# Redesigning an antibody Fv against the SEP domain of UBX domain-containing protein 2B

Target, the SEP domain of human UBX domain-containing protein 2B: DVQILLKLWSNGFSLDDGELRPYNEPTNAQFLESVKRGEIPLELQRLVHGGQVNLDMEDHQDQEYI

Starting Fv, numbered sequentially along each chain: VH: QVQLQESGAGLVKPSETLSLTCGVAGGSISSHAWSWIRQPPGKGLEWIGEIDHSGSTNYNPSLKSRVTISVDTSKSQFSLKLSSVTAADTAVYYCARLTRYGSLLLYFGYWGQGTLVTVSS VL: DIQMTQSPSILSASVGDRVTITCRASQSIGYDLAWYQQKPGKAPTLVIYDFFRLRSGVPSRFSGTESGTEFTLTISSLQPDDFATYYCQQHYSYPWTFGQGTKLEIK

Folding the sequences together gives this model.
């Protein structure tokens, strides 16, 4: 099982120590819509090659990703 | 911003051990995964190995018998030891931070500036 | 080991040209490909991850596409800052491997 932390910033989100994903990009919006529906985004399902993903959220929306 | 810097001897004698340290500034060392990559002069990139946030290592099979990567969290450093070097180990050595999604290690987002190590008698 | 084969080895082009660099994997790697730019005497820098996603700060003239095991980096209007060597890298399975590089030179 892969444990991933979704960090929400004022200017986008990141996954663990990954790159900033701006909110207004269509594929990033699709990612977040899946999360809102309680679903694992297809992007992550692909990365784990049939494994399990647990996605937790962490609120940093009072901060910019730098 | 995270910054990485390699240090160590630039000249190593054949059969001896190459030893490099990467200093990590501007971020925590213990929550990330770290890698060494090398580039012989005028040639391409070769992944040497990595150490993840739990201390688990993975090494390129071509080098595995000679490689040790370790972390010193109290000094914000990680290191490379490559034993029994020959002239073929002459290269620019880079330290890098891997992008990590949980236990998955992906690609190299942050690199040190590199240090040339020459193996010469 | 997954072999990554880049073409061409050297590409000569002029400012303003559209250029493409190709990277072929020896087996399926899904979307697990990154592109790096390296200028002489400098470390590589990440340009594209997940085969198509631009790193923050990378100009929009860069793009990446995929067709099966073939991945393409495109620069739509070449600028002076783009002359460099480009490497692809797979992160599908160990060991991580890079392409041999494509040197992009001014014509």

All structures and outcomes here were predicted by computation, and none was measured.

## Design 1

The changes were VH T99->V / VH L104->I, both in CDR-H3. T99 had grazed target D17 and G18, and L104 had rested on target V2 and L47. The variant was predicted to bind more loosely than the starting design, which remained the reference.

V99 kept the same marginal contacts, while I104 added target V48 to its partners. These contacts did not explain the loss.

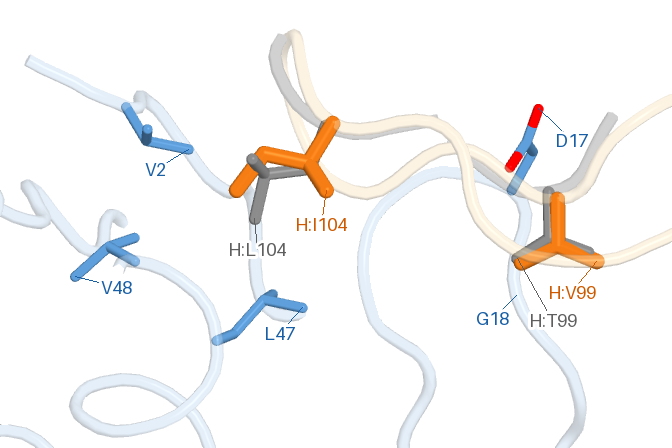
VH L104->I / VH T99->V, with old side chains in gray, new ones in orange, and target V2, D17, G18, L47 and V48 in blue. Only one of the repeated predictions is pictured each time, with dashes for its possible hydrogen bonds; the text follows the consensus of the predictions, so the two can differ.

## Design 2

This design combined VH R97->K / VH S103->M / VH L104->Y / VL Y92->L. R97 had brushed target D17, and S103 target D1 and V2. L104 had packed against target V2 and L47, and Y92 against target H49. In the prediction, the variant performed far worse than the reference and was dropped.

It could not be placed reliably on the target. The bulkier CDR-H3 side chains may not have fitted, but no single change could be blamed.

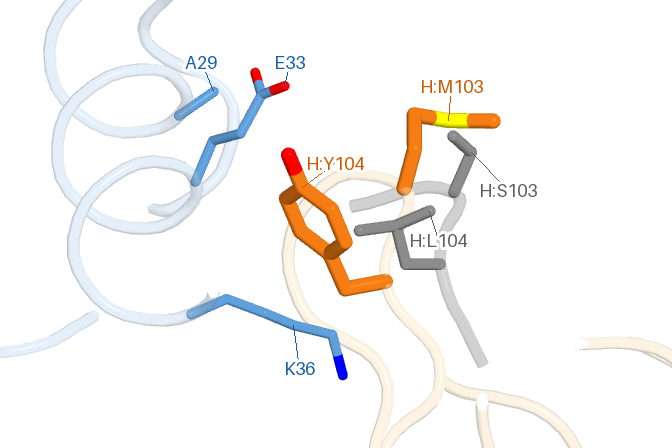
VH L104->Y / VH S103->M near target A29, E33 and K36, with the old binder laid onto the new pose.

## Design 3

VH H53->R / VL G30->D altered CDR-H2 and CDR-L1 at positions with no steady target contact. The variant was a stronger predicted binder and became the reference.

VL D30 just reached target R46 and H49, while VH R53 made no lasting contact. Elsewhere, VH R100 gained packing and a salt bridge with target D16. An acid near R46 plausibly improved the charge match, although the two changes were not separated.

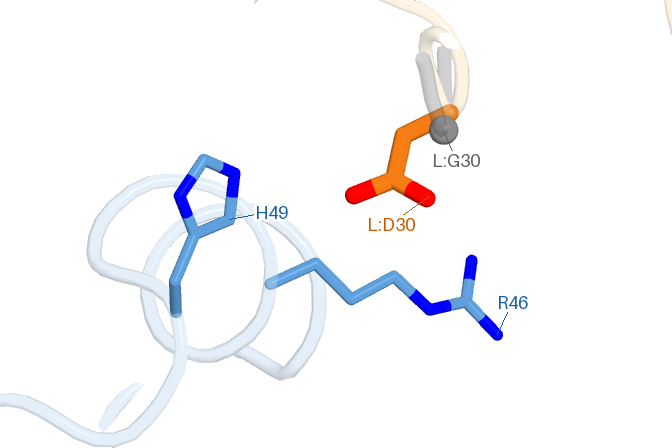
VL G30->D beside target R46 and H49.

## Design 4

Next came VH L104->I / VH L105->P / VL D50->Y. L104 had lain against target V2 and L47, L105 had lacked a steady partner, and D50 in CDR-L2 had sat near the like charge of target E43. The Fv carrying these changes slightly outperformed the reference in predicted binding and replaced it.

Y50 packed against target E43 and L47 and hydrogen-bonded to the backbone of both helical residues. I104 kept the same partners, and P105 had none. VL D30 gained a salt bridge to target R46, while VH R100 traded its D16 contacts for a backbone-to-backbone hydrogen bond with target D17. Replacing a repelled acid with an aromatic ring probably helped, but that change was not isolated.

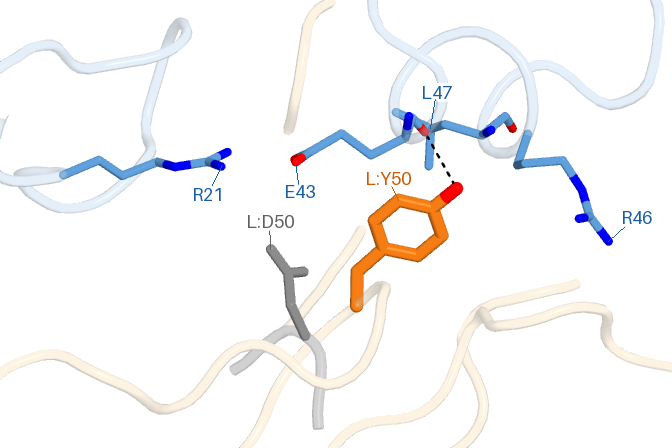
VL D50->Y among target R21, E43, R46 and L47.

## Design 5

The changes were VH I29->V / VH D52->N / VH T99->V. Only T99 had held a steady contact, against target D17. The variant was predicted to bind slightly worse, so design 4 remained the reference.

V99 still lay against D17, and V29 and N52 stayed off the target. D17 gained a salt bridge from VH R53 but lost hydrogen bonds from VH H32 and the VH R100 backbone, perhaps a small net cost.

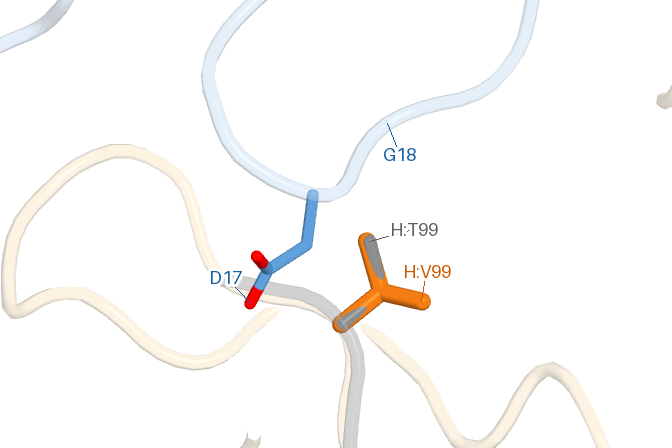
VH T99->V next to target D17 and G18.

## Design 6

This design paired VH G109->D / VL Y31->K. G109 in CDR-H3 had made no steady target contact, and Y31 in CDR-L1 had skimmed target R46. The variant was predicted to bind about as tightly as the reference and was not kept.

D109 stayed off the target, and K31 put a positive charge near R46. Target D17 gained a salt bridge from VH R53 and lost its hydrogen bond to VH H32. Gains and losses may have cancelled.

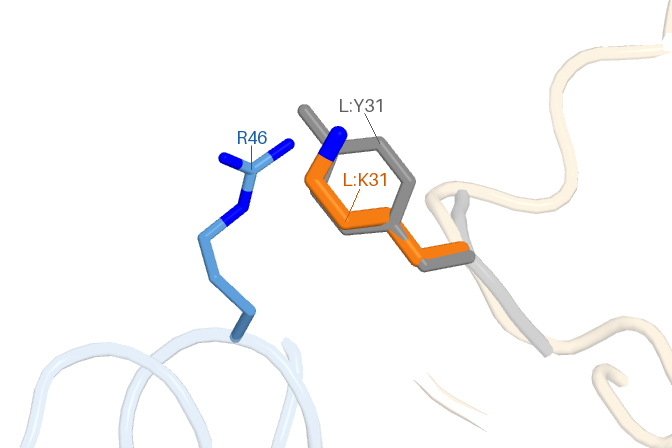
VL Y31->K beside target R46.

## Design 7

In VH I29->V / VH T99->V / VL Y31->K, the old threonine had packed against target D17, the tyrosine had grazed target R46, and the isoleucine had lacked a target partner. The variant performed far worse than the reference in the prediction and was set aside.

V99 stayed on D17, while V29 and K31 made no steady contact. VH R97 formed a salt bridge to D17, and VH R100 lost its backbone-to-backbone bond there. The links from VL D30 to target R46 and VL D32 to target H49 also broke, suggesting that both CDR-H3 and CDR-L1 had shifted.

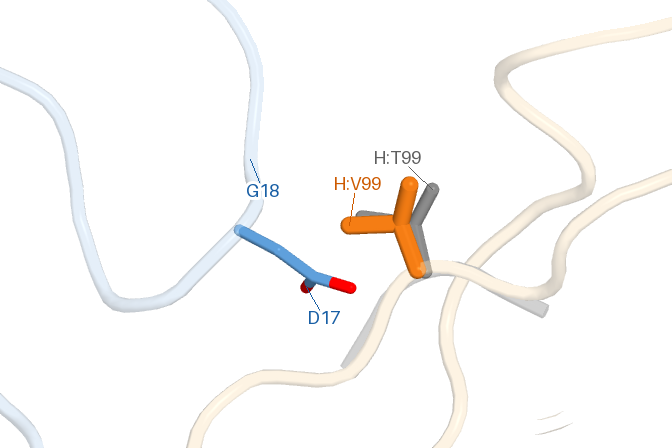
VH T99->V with target D17 and G18.

## Design 8

The changes were VL D30->Y / VL Y31->E / VL Y49->R. D30 had paired with target R46 and touched H49, Y31 had brushed R46, and framework Y49 had packed against and hydrogen-bonded to target E19. The variant was a weaker predicted binder than the reference, which stood.

Y30 kept the H49 contact, and E31 took over the R46 salt bridge. R49 paired with target E19 and E43 but approached the positive R21. Neighbouring VL Y50 lost its hydrogen bonds to the target backbone, which, with that repulsion, may have outweighed the new salt bridges.

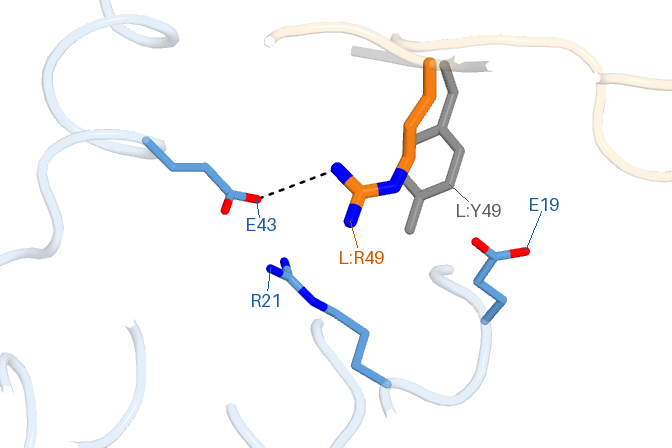
VL Y49->R among target E19, R21 and E43.

## Design 9

VH T99->V / VL Y31->K replaced the threonine lying against target D17 and the tyrosine at the edge of target R46. The Fv carrying this pair fell far short of the reference in predicted binding and was dropped.

As in design 7, V99 stayed on D17, K31 had no steady partner and VH R97 paired with D17. VH R100 lost its backbone bonds to D17, and VL D30 its salt bridge to R46. The disruption therefore did not require VH I29->V.

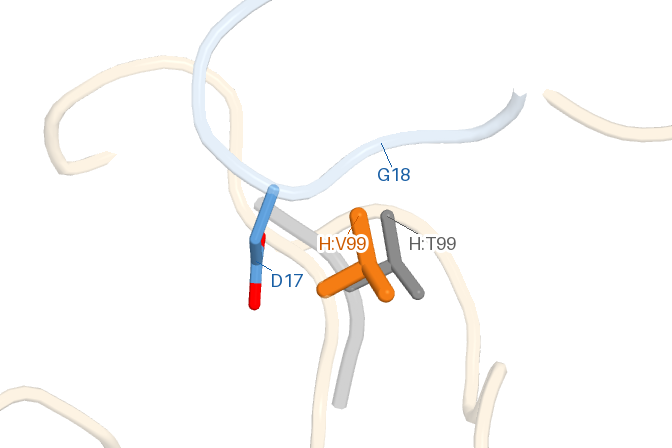
VH T99->V alongside target D17 and G18.

## Design 10

This design combined VH D52->N / VH T99->V / VL Y31->K / VL Y94->R. T99 had contacted target D17 and Y31 had grazed target R46, while D52 and Y94 had no steady target partners. The variant was predicted to bind far worse and was discarded.

No dependable binding arrangement emerged, so contacts offered no explanation. The pair shared with designs 7 and 9 was a plausible contributor.

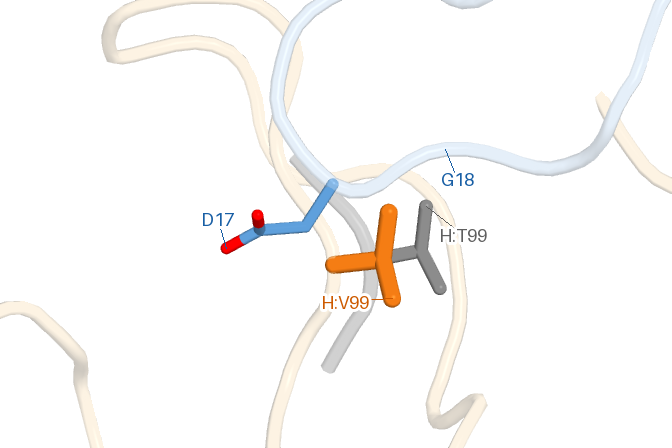
VH T99->V shown with target D17 and G18.

## Design 11

VH I104->L / VL D30->G / VL Y50->D restored three starting residues. I104 had touched target V2 and L47, D30 had engaged target R46 and H49, and Y50 had held target E43 and L47. The variant was predicted to bind far more loosely, leaving the reference unchanged.

L104 kept only L47, G30 lost contact, and D50 again faced the like charge of E43. VL F51 also came off E43. The two VL changes probably loosened the hold on the target helix.

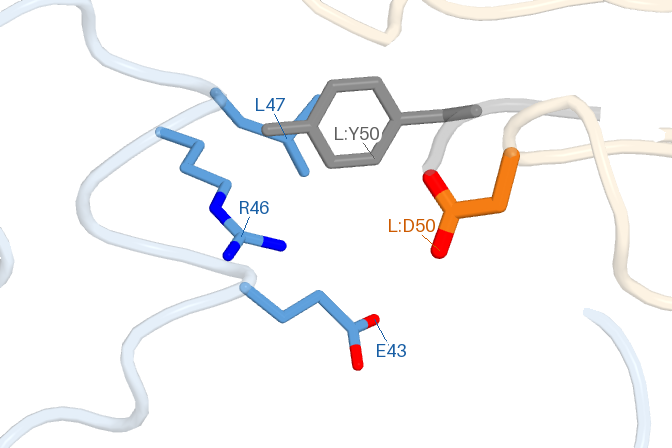
VL Y50->D beside target E43, R46 and L47.

## Design 12

The changes were VH Y101->I / VL Y50->D. Y101 in CDR-H3 had covered a hydrophobic patch of target I4, L15, L44 and L47, and Y50 had packed against and hydrogen-bonded to target E43 and L47. The variant performed worse than the reference in the model and was not retained.

I101 kept most of the patch, exchanging L44 for target G18. D50 sat near E43, and CDR-L1 lost its polar links to target R46 and H49. Charge repulsion could account for the decline, so the effect of the smaller residue at VH 101 remained uncertain.

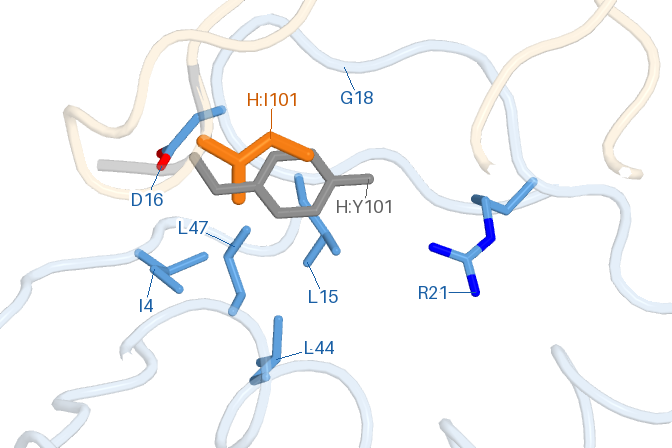
VH Y101->I among target I4, L15, D16, G18, R21, L44 and L47.

## Design 13

Next came VH Y101->V / VH Y107->R / VL Y50->D / VL Y94->L. Y101 had covered the hydrophobic patch, Y107 had skimmed target G18 and E19, Y50 had held target E43 and L47, and Y94 had made no steady contact. The variant was a weaker predicted binder, and design 4 remained the reference.

V101 kept target I4, L15 and L47 but not L44, R107 formed a salt bridge to E19, and L94 stayed off the target. The new bridge apparently did not offset the lost aromatic contacts and the return of an acid beside E43.

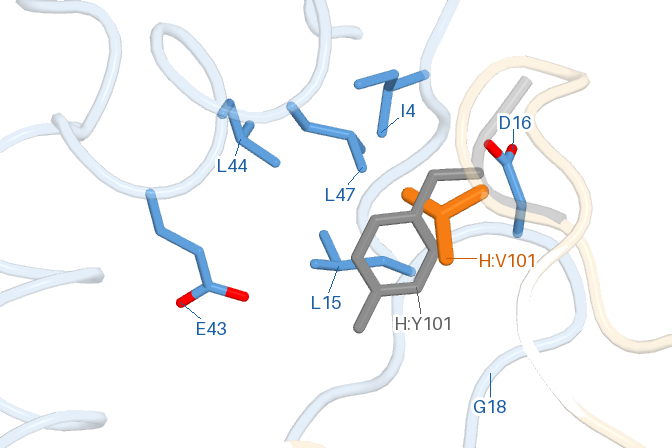
VH Y101->V among target I4, L15, D16, G18, E43, L44 and L47.

## Design 14

This design combined VH I29->V / VH T99->V / VH G109->D / VL Y31->K. T99 had packed against target D17 and Y31 had brushed target R46, while I29 and G109 had no steady target partners. The Fv carrying these changes outperformed the reference in predicted binding and took its place.

V99 lay against D17, K31 sat near the like charge of R46, and V29 and D109 stayed off the target. These contacts did not explain the gain. Yet only G109->D distinguished this design from design 7, and here the VH R100 and CDR-L1 bonds survived. D109 may have steadied the base of CDR-H3, perhaps by pairing with VH R97. Its benefit seemed to depend on context, since design 6 had carried it without a net gain.

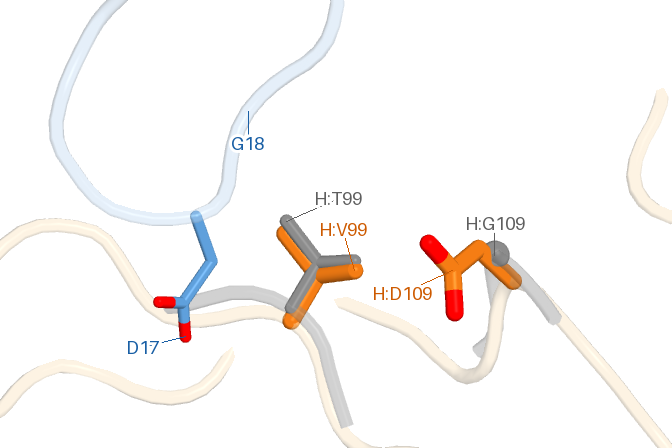
VH T99->V / VH G109->D with target D17 and G18.

## Design 15

The changes were VH V99->T / VH I104->L / VL D30->G / VL Y50->D. On the target, V99 had touched D17, I104 had met V2 and L47, D30 had engaged R46 and H49, and Y50 had held E43 and L47. The variant was predicted to bind far worse than the reference and was dropped.

T99 only grazed target D17 and G18, and L104 kept both partners. G30 lost contact, D50 faced E43, and VH R100 lost its backbone bonds to D17. As in design 11, giving up the VL contacts on the helix was the likeliest cause.

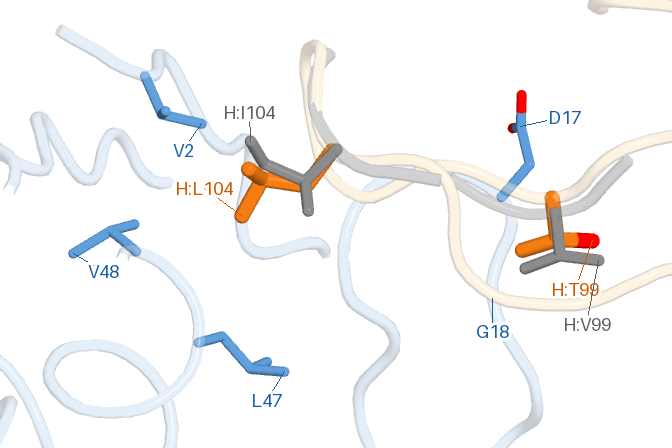
VH I104->L / VH V99->T with target V2, D17, G18, L47 and V48.

## Final design

Design 14 was the best overall and was predicted to bind far better than the start. It carried VH I29->V / H53->R / T99->V / L104->I / L105->P / G109->D and VL G30->D / Y31->K / D50->Y.

Final sequence: VH: QVQLQESGAGLVKPSETLSLTCGVAGGSVSSHAWSWIRQPPGKGLEWIGEIDRSGSTNYNPSLKSRVTISVDTSKSQFSLKLSSVTAADTAVYYCARLVRYGSIPLYFDYWGQGTLVTVSS VL: DIQMTQSPSILSASVGDRVTITCRASQSIDKDLAWYQQKPGKAPTLVIYYFFRLRSGVPSRFSGTESGTEFTLTISSLQPDDFATYYCQQHYSYPWTFGQGTKLEIK

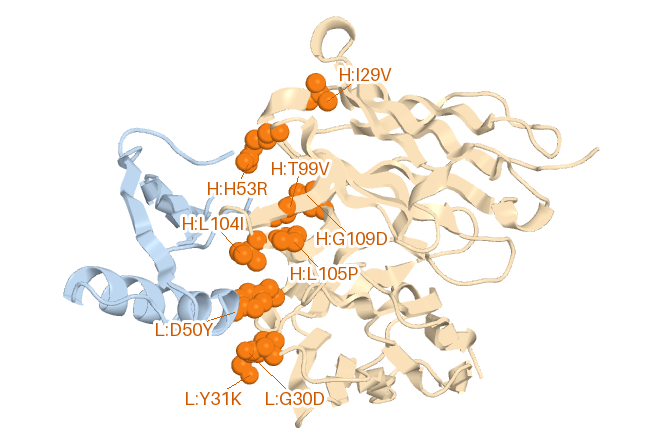
The whole final complex, with the target in pale blue, the binder in pale orange, and side chains that differ from the start as orange spheres.

## What the predictions favored

Along the target helix, the predictions favored a tyrosine at VL 50, packing against and hydrogen-bonding to E43 and L47, and an acid at VL 30 to pair with R46. The target's hydrophobic surface around V2, L15 and L47 was covered by an aromatic residue at VH 101 and an aliphatic one at VH 104. Its acidic loop was held at D16 and D17 by the backbone of VH R100 and G102 and an arginine at VH 53, and at E19 by VL Y49. These preferences were inferred from changes made in groups.

The predictions disfavored every design that returned an acid to VL 50, as well as the combination placing bulkier residues at VH 103 and 104. VH V99 and VL K31 together were favored only alongside VH D109. Extra salt bridges generally did not pay when backbone hydrogen bonds were lost with them.